# Design review: a minibinder for the glycerol uptake operon antiterminator

The target is the glycerol uptake operon antiterminator regulatory protein from Jeotgalibacillus.

Target sequence: MEFGNQKILPAVHSMKDFDKMLKYSFEYGVFLDLHVGMVKSVFDYANSKNKKMFLHMDLIQGLSNDEYACEYICQTVKPYGIISTRKNVVKRARELNVKAIQRTFVIDSNAYRRSVELIRQSDPDYIELLPGVVPKMIERIKTETGKPIIAGGLIDDPEEVQAALNAGASAISTSSKELWTIFGK

Starting binder: QKRRSLRDILEELFGDGNFEDFREFLEEVYFDDGDDDDFDDFSSSELDEIAIEYLKSYVKQIYEYLNR

A model of the two together, with the target as the first chain:
């Protein structure tokens, strides 16, 4: 069962937002917009609250976005998992037995084909697909890769959440506090 | 029935500074990190200009889809 029974993965942009997440039943979530100096303490705190948090590697201020930074993070911060657009970061996390999400933007048919090839090489645990409001693309990438899909971006009401789930997404990533309230019982 | 402006789409997808993960994605799928000869002759600033055009196309397509 992916992410327990969570339909929503809270996308957390600050410690203030993390404290809001703690008011709900969520066990899994995503940290974004951290700088390198705070990552360890943020994850120590989240782990002390028994939260299984993913770290978005691409956006860490002060840290290179490569497999060596990934190794450092996996060995020292010990996040539940990581998210990256970079094949070698995803692959390195998998080699270290850390959960890995490959983040993919649906730009055009050529980028889609190249993304599927990258996914075969990196072998992620999950694919995050952006934008999350195109159910046909969720269906397609799930079928072609056989990987669980997280739908992200532009989903802002319960009907859009349900449409993504009906298309086969395992969860929806969102920073919308309204959706956290509705789905976070 | 909900209309979304281009500004709303940009803010929801990219917020402050989230352009960087889109740029990193283009690096991975198009620009390559060391062995793609299609883009090897472009400077970093030229690749940024190309990335801006991909971003515009991406946002425009989403805008048209959501407001159809």
């Amino acid at each position: 069962m992916e992410f327990g029974n969570q339909k929503i993965l809270p996308a957390v942009h600050s410690m203030k937002d993390f404290d809001k997440m703690l008011k709900y039943s969520f066990e899994y979530g995503v940290f974004l917009d951290l700088h390198v100096g705070m990552v360890k303490s943020v994850f120590d705190y989240a782990n002390s609250k028994n939260k299984k948090m993913f770290l978005h590697m691409d956006l860490i201020q002060g840290l290179s976005n490569d497999e060596y930074a990934c190794e450092y993070i996996c060995q020292t911060v010990k996040p539940y998992g990581i998210i990256s657009t970079r094949k070698n970061v995803v692959k390195r996390a998998r080699e270290l037995n850390v959960k890995a999400i490959q983040r993919t933007f649906v730009i055009d048919s050529n980028a889609y084909r190249r993304s599927v090839e990258l996914i075969r090489q990196s072998d992620p645990d999950y694919i995050e697909l952006l934008p999350g409001v195109v159910p046909k693309m969720i269906e397609r990438i799930k079928t072609e890769t056989g990987k669980p899909i997280i739908a992200g971006g532009l989903i802002d009401d319960p009907e859009e959440v349900q449409a993504a789930l009906n298309a086969g997404a395992s969860a929806i990533s969102t920073s919308s506090k309204e959706l956290w309230t509705i789905f976070g019982k | 029935q909900k209309r979304r402006s281009l500004r709303d789409i940009l803010e929801e997808l990219f917020g402050d500074g989230n352009f960087e993960d889109f740029r990193e994605f283009l690096e991975e799928v198009y620009f390559d990190d060391g062995d793609d000869d299609d883009f090897d002759d472009f400077s970093s600033s030229e690749l940024d200009e190309i990335a801006i055009e991909y971003l515009k196309s991406y946002v425009k397509q989403i805008y048209e889809y959501l407001n159809r």

All structures here, and every gain, loss or lack of change in binding, are computed rather than measured.

## 1. F25V

F25V weakened the modelled interaction. In binder helix 2, F25 had rested against target T85, T104, F105 and I107. The mutant could not be placed reliably, probably because valine is too short to cover that surface.

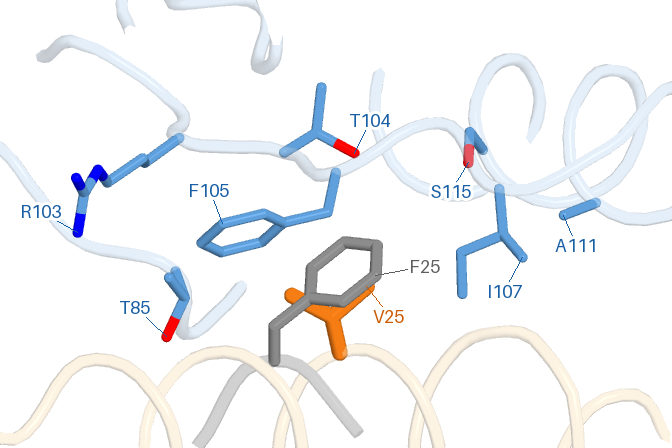
F25V near target T85, T104, F105 and I107, with the old side chain gray, the new one orange and target residues blue. Here and below, any dashes link polar atoms that lie close in one sampled model; the text follows the consensus of the predictions, so the two can differ.

## 2. N18H

The loop mutant N18H was predicted to bind worse. Asparagine had only grazed target L59, whereas histidine packed against it, and binder E24 gained packing with target R86. These added contacts do not explain the loss.

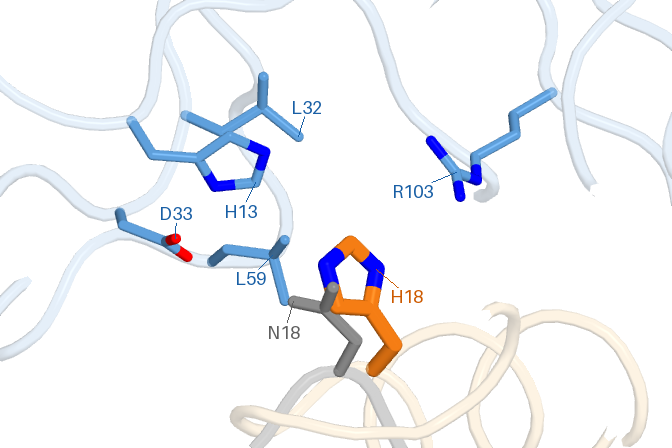
N18H near target L32, D33 and L59.

## 3. Y65G

With Y65G, the modelled interaction became much weaker. The tyrosine in binder helix 3 had leaned on target V134, and the mutant had no dependable binding position. Glycine removes that hydrophobic contact and may also loosen the helix.

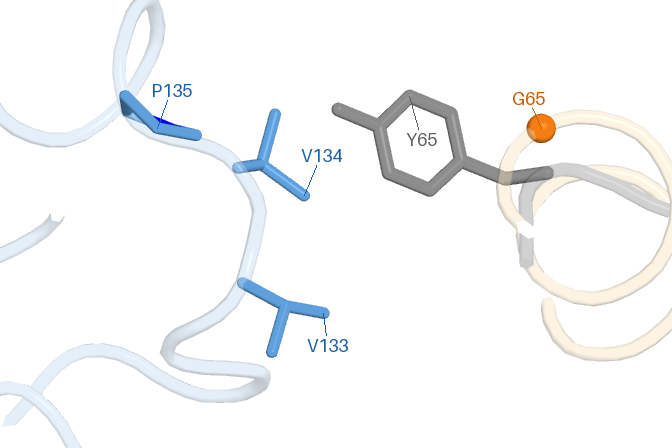
Y65G beside target V133, V134 and P135.

## 4. D36N and Y58T

Together, D36N and Y58T were predicted to bind far worse, leaving the binder's placement uncertain. Binder loop residue D36 had hardly reached target R114. Y58, in helix 3, had packed against target F105, V106, I107 and P131 and hydrogen-bonded to the L130 backbone. Losing this well-connected ring is the likelier cause, though neither substitution was tested alone.

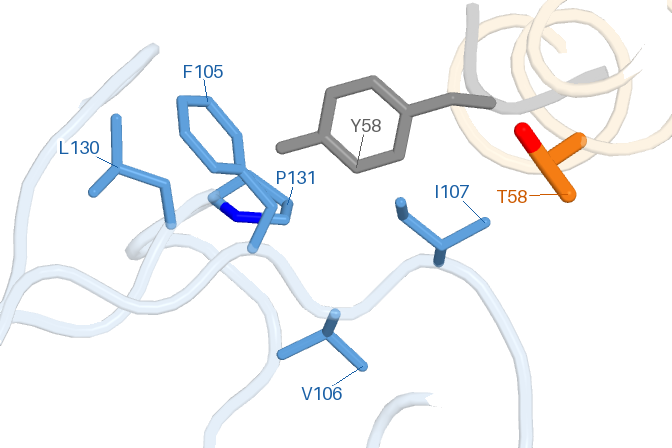
Y58T, laid onto the earlier design's pose, near target F105, I107, L130 and P131.

## 5. D21H

Predicted binding fell with D21H. The aspartate in binder helix 2 had formed a salt bridge with target R103 and a hydrogen bond with H56, while touching D58, L59 and F105. No reliable complex emerged, plausibly because histidine is bulkier and lacks the negative charge that complements R103.

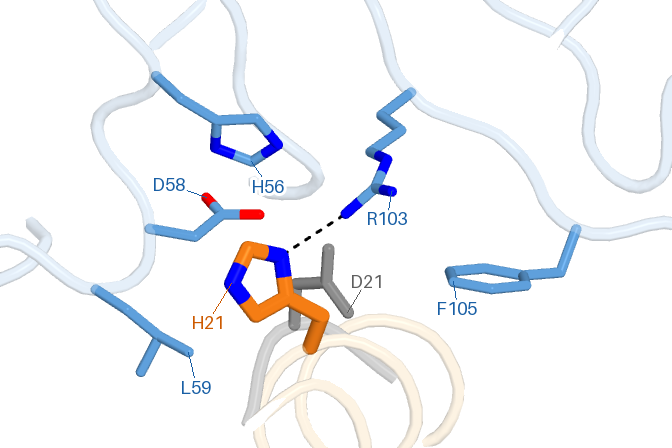
D21H among target H56, D58, L59, R103 and F105.

## 6. F22I

F22I made the modelled interaction much weaker. F22, in binder helix 2, had lain against target F105 and I107, and the mutant found no convincing fit. Isoleucine is also hydrophobic, so the size or flat shape of the ring probably mattered.

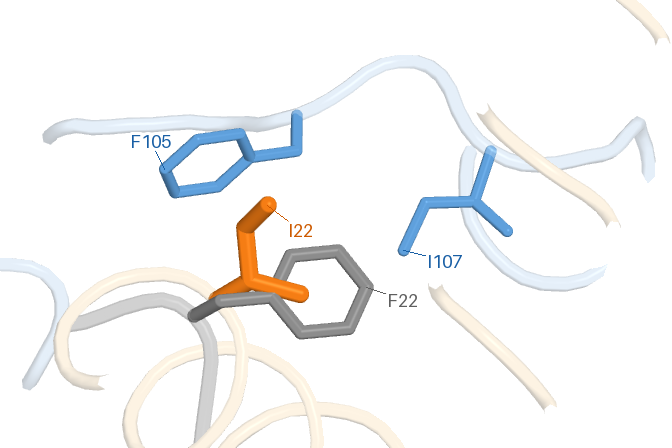
F22I beside target F105 and I107.

## 7. E28K

The charge reversal E28K was predicted to bind much worse. This helix 2 glutamate had made a salt bridge with target R86, hydrogen-bonded to the K87 backbone and touched L118. The mutant's position was unresolved, but lysine would likely be repelled by those two basic target residues.

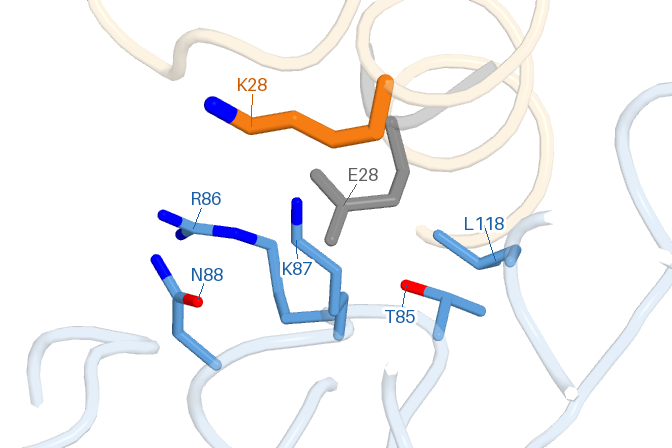
E28K near target R86, K87 and L118.

## 8. L66F

A large drop in predicted binding followed L66F. Near the end of binder helix 3, leucine had packed against target V133. The mutant had no trustworthy placement, perhaps because the larger, rigid ring did not fit there.

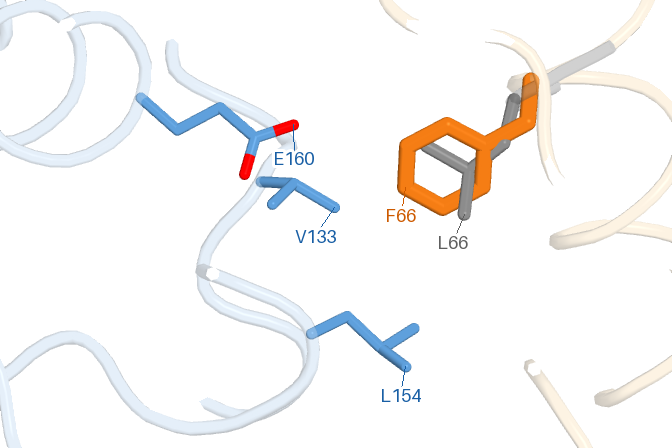
L66F near target V133, L154 and E160.

## 9. E20K

With E20K, the modelled interaction became much stronger. The glutamate in binder helix 2 had only brushed target L59, whereas lysine hydrogen-bonded to the backbone of target D58. Elsewhere, binder D33 gained a salt bridge with target R114. A positive charge probably suits the neighborhood of acidic D58, and may also ease repulsion within this very acidic binder. The mutant became the baseline.

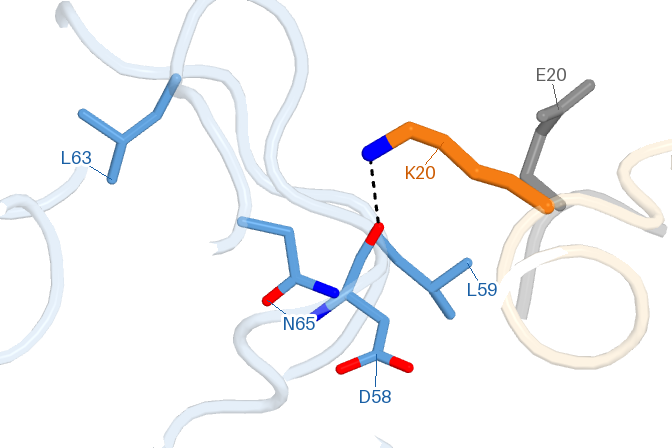
E20K near target D58, L59 and N65.

## 10. E24Y and Y65K

The mutant carrying E24Y and Y65K was predicted to bind far worse than the new baseline. In binder helix 2, Y24 traded a salt bridge with target R86 for packing against D58, N65 and R86. Binder K65 lost the tyrosine's contact with target V134 and made no lasting replacement. Binder K20 and Y30 also lost their hydrogen bonds to the target backbone, although D21 gained one to target H56. The earlier Y65G result makes position 65 a suspect, but the two effects were not separated.

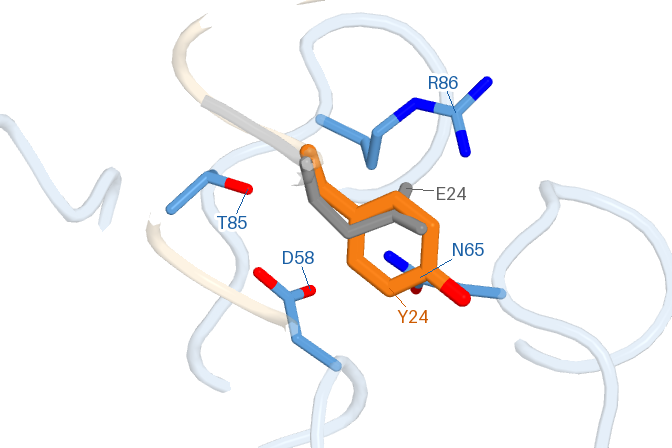
E24Y near target D58, N65 and R86.

## 11. D21E

D21E weakened the modelled interaction. Glutamate kept the salt bridge with target R103 and added a hydrogen bond to H56, but no longer packed against target D58. Taken with D21H, this suggests that the site favors both the charge and the short reach of aspartate.

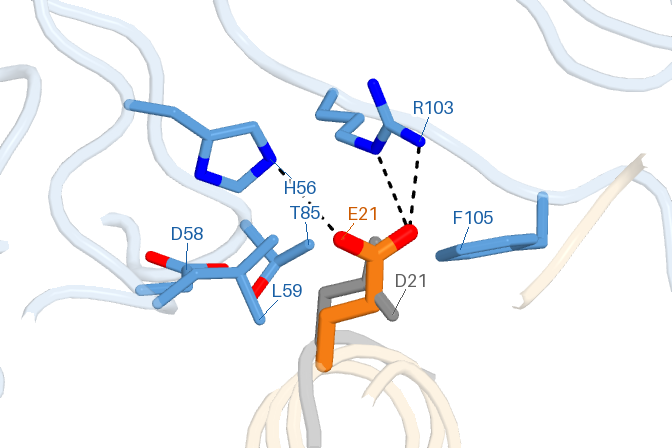
D21E among target H56, D58, R103 and F105.

## 12. E24M

Predicted binding was essentially unchanged by E24M. Methionine gave up the salt bridge with target R86 and packed against D58, N65 and R86. Binder D21 gained a hydrogen bond to target H56, while K20 lost its bond to the target D58 backbone. These changes may have balanced, and the salt bridge from position 24 appeared dispensable. The baseline kept E24.

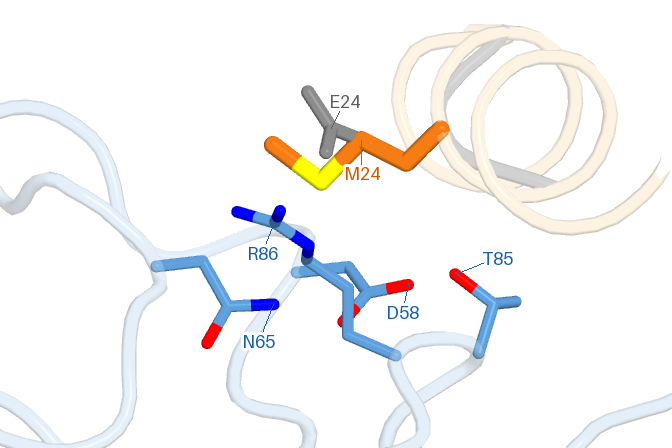
E24M near target D58, N65 and R86.

## 13. D21E and S57Y

Combining D21E with S57Y made the modelled interaction far weaker. Binder E21 retained the salt bridge to target R103 and bonded to H56, but sat close to the like charge of D58. In binder helix 3, Y57 reached target I107, where serine had made no stable contact. Meanwhile, binder Y30 lost its packing on target N110 and its bond to A111, and D33 lost its salt bridge to target R114. The drop exceeded that of D21E alone, suggesting that the added ring was costly in this pairing.

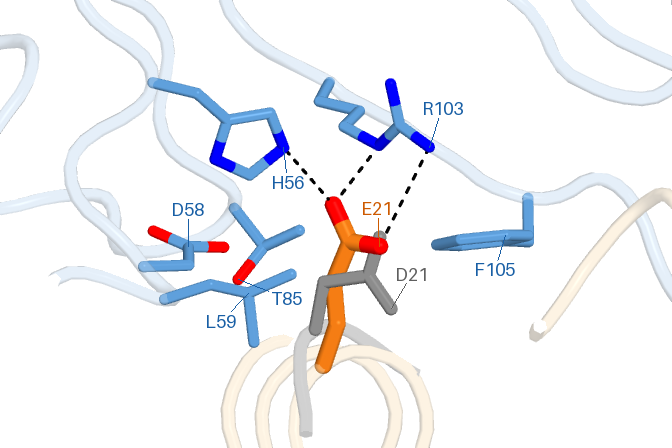
D21E near target H56, D58, T85 and R103.

## 14. D21E and E24M

Paired, D21E and E24M were predicted to bind worse. Binder E21 again engaged target R103 and H56 while approaching acidic D58. Binder M24 packed against target D58 and N65 in place of the R86 salt bridge, and K20 lost its hydrogen bond. The result matched the single mutants, with methionine apparently doing nothing to offset D21E.

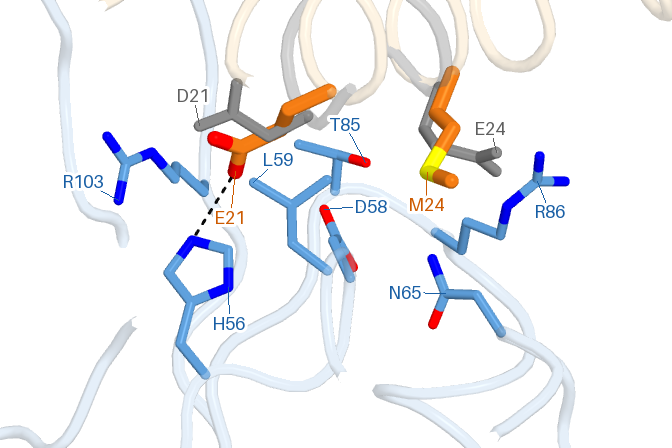
D21E and E24M near target H56, D58, N65, R86 and R103.

## 15. L10Y and D35S

L10Y and D35S together strengthened the modelled interaction. Neither position, in binder helix 1 and a loop respectively, held a consistent target contact before or after. Elsewhere, binder V29 gained packing with target L118 and Q61 with target I107, while binder F22 and F25 lost theirs with I107. These shifts do not clearly explain the gain. An effect on the binder's own fold is possible, and neither substitution can be credited alone. Both were kept.

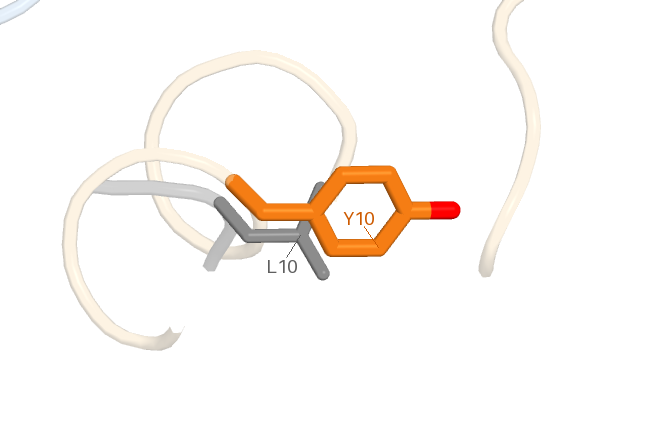
L10Y, with no target residue close enough to be drawn.

## The best design

The best design carried L10Y, E20K and D35S. It had a confidently modelled interface and was predicted to bind far better than the starting binder.

Final binder: QKRRSLRDIYEELFGDGNFKDFREFLEEVYFDDGSDDDFDDFSSSELDEIAIEYLKSYVKQIYEYLNR

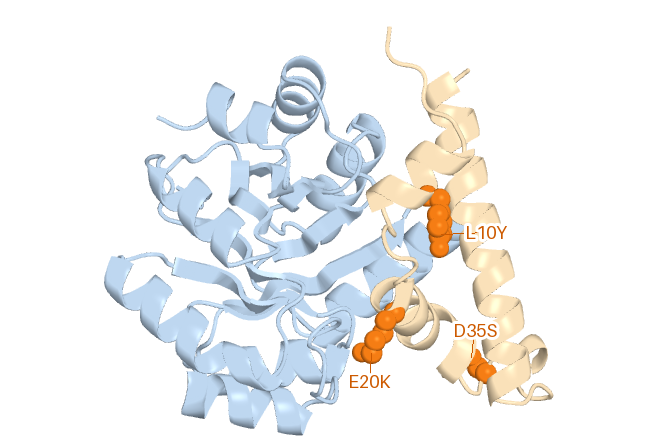
The final complex, with the target pale blue, the binder pale orange and the changed side chains as orange spheres.

## What this target wants

The predictions favor aromatic rings at binder positions 22, 25 and probably 58, gathered around target F105. Beside them, they favor tyrosine at 65 against target V134 and leucine at 66 against V133. Shrinking these rings or enlarging L66 is best avoided.

Among the binder's charged positions, they favor aspartate at 21 for target R103, glutamate at 28 for target R86, and lysine at 20 beside target D58. Position 24 tolerated methionine. Histidine at 18 or 21, glutamate at 21 and lysine at 28 were all unfavorable, as was tyrosine at 57 when paired with D21E. Extra contacts alone did not ensure better predicted binding.

Other contacts in the final model went untested by substitution. Binder K2 and R4 paired with target D156 and E160, binder I9 and L13 covered target L154, and binder V29 and Y30 lay against target R114. They are reasonable to retain, along with Y10 and S35 as a pair.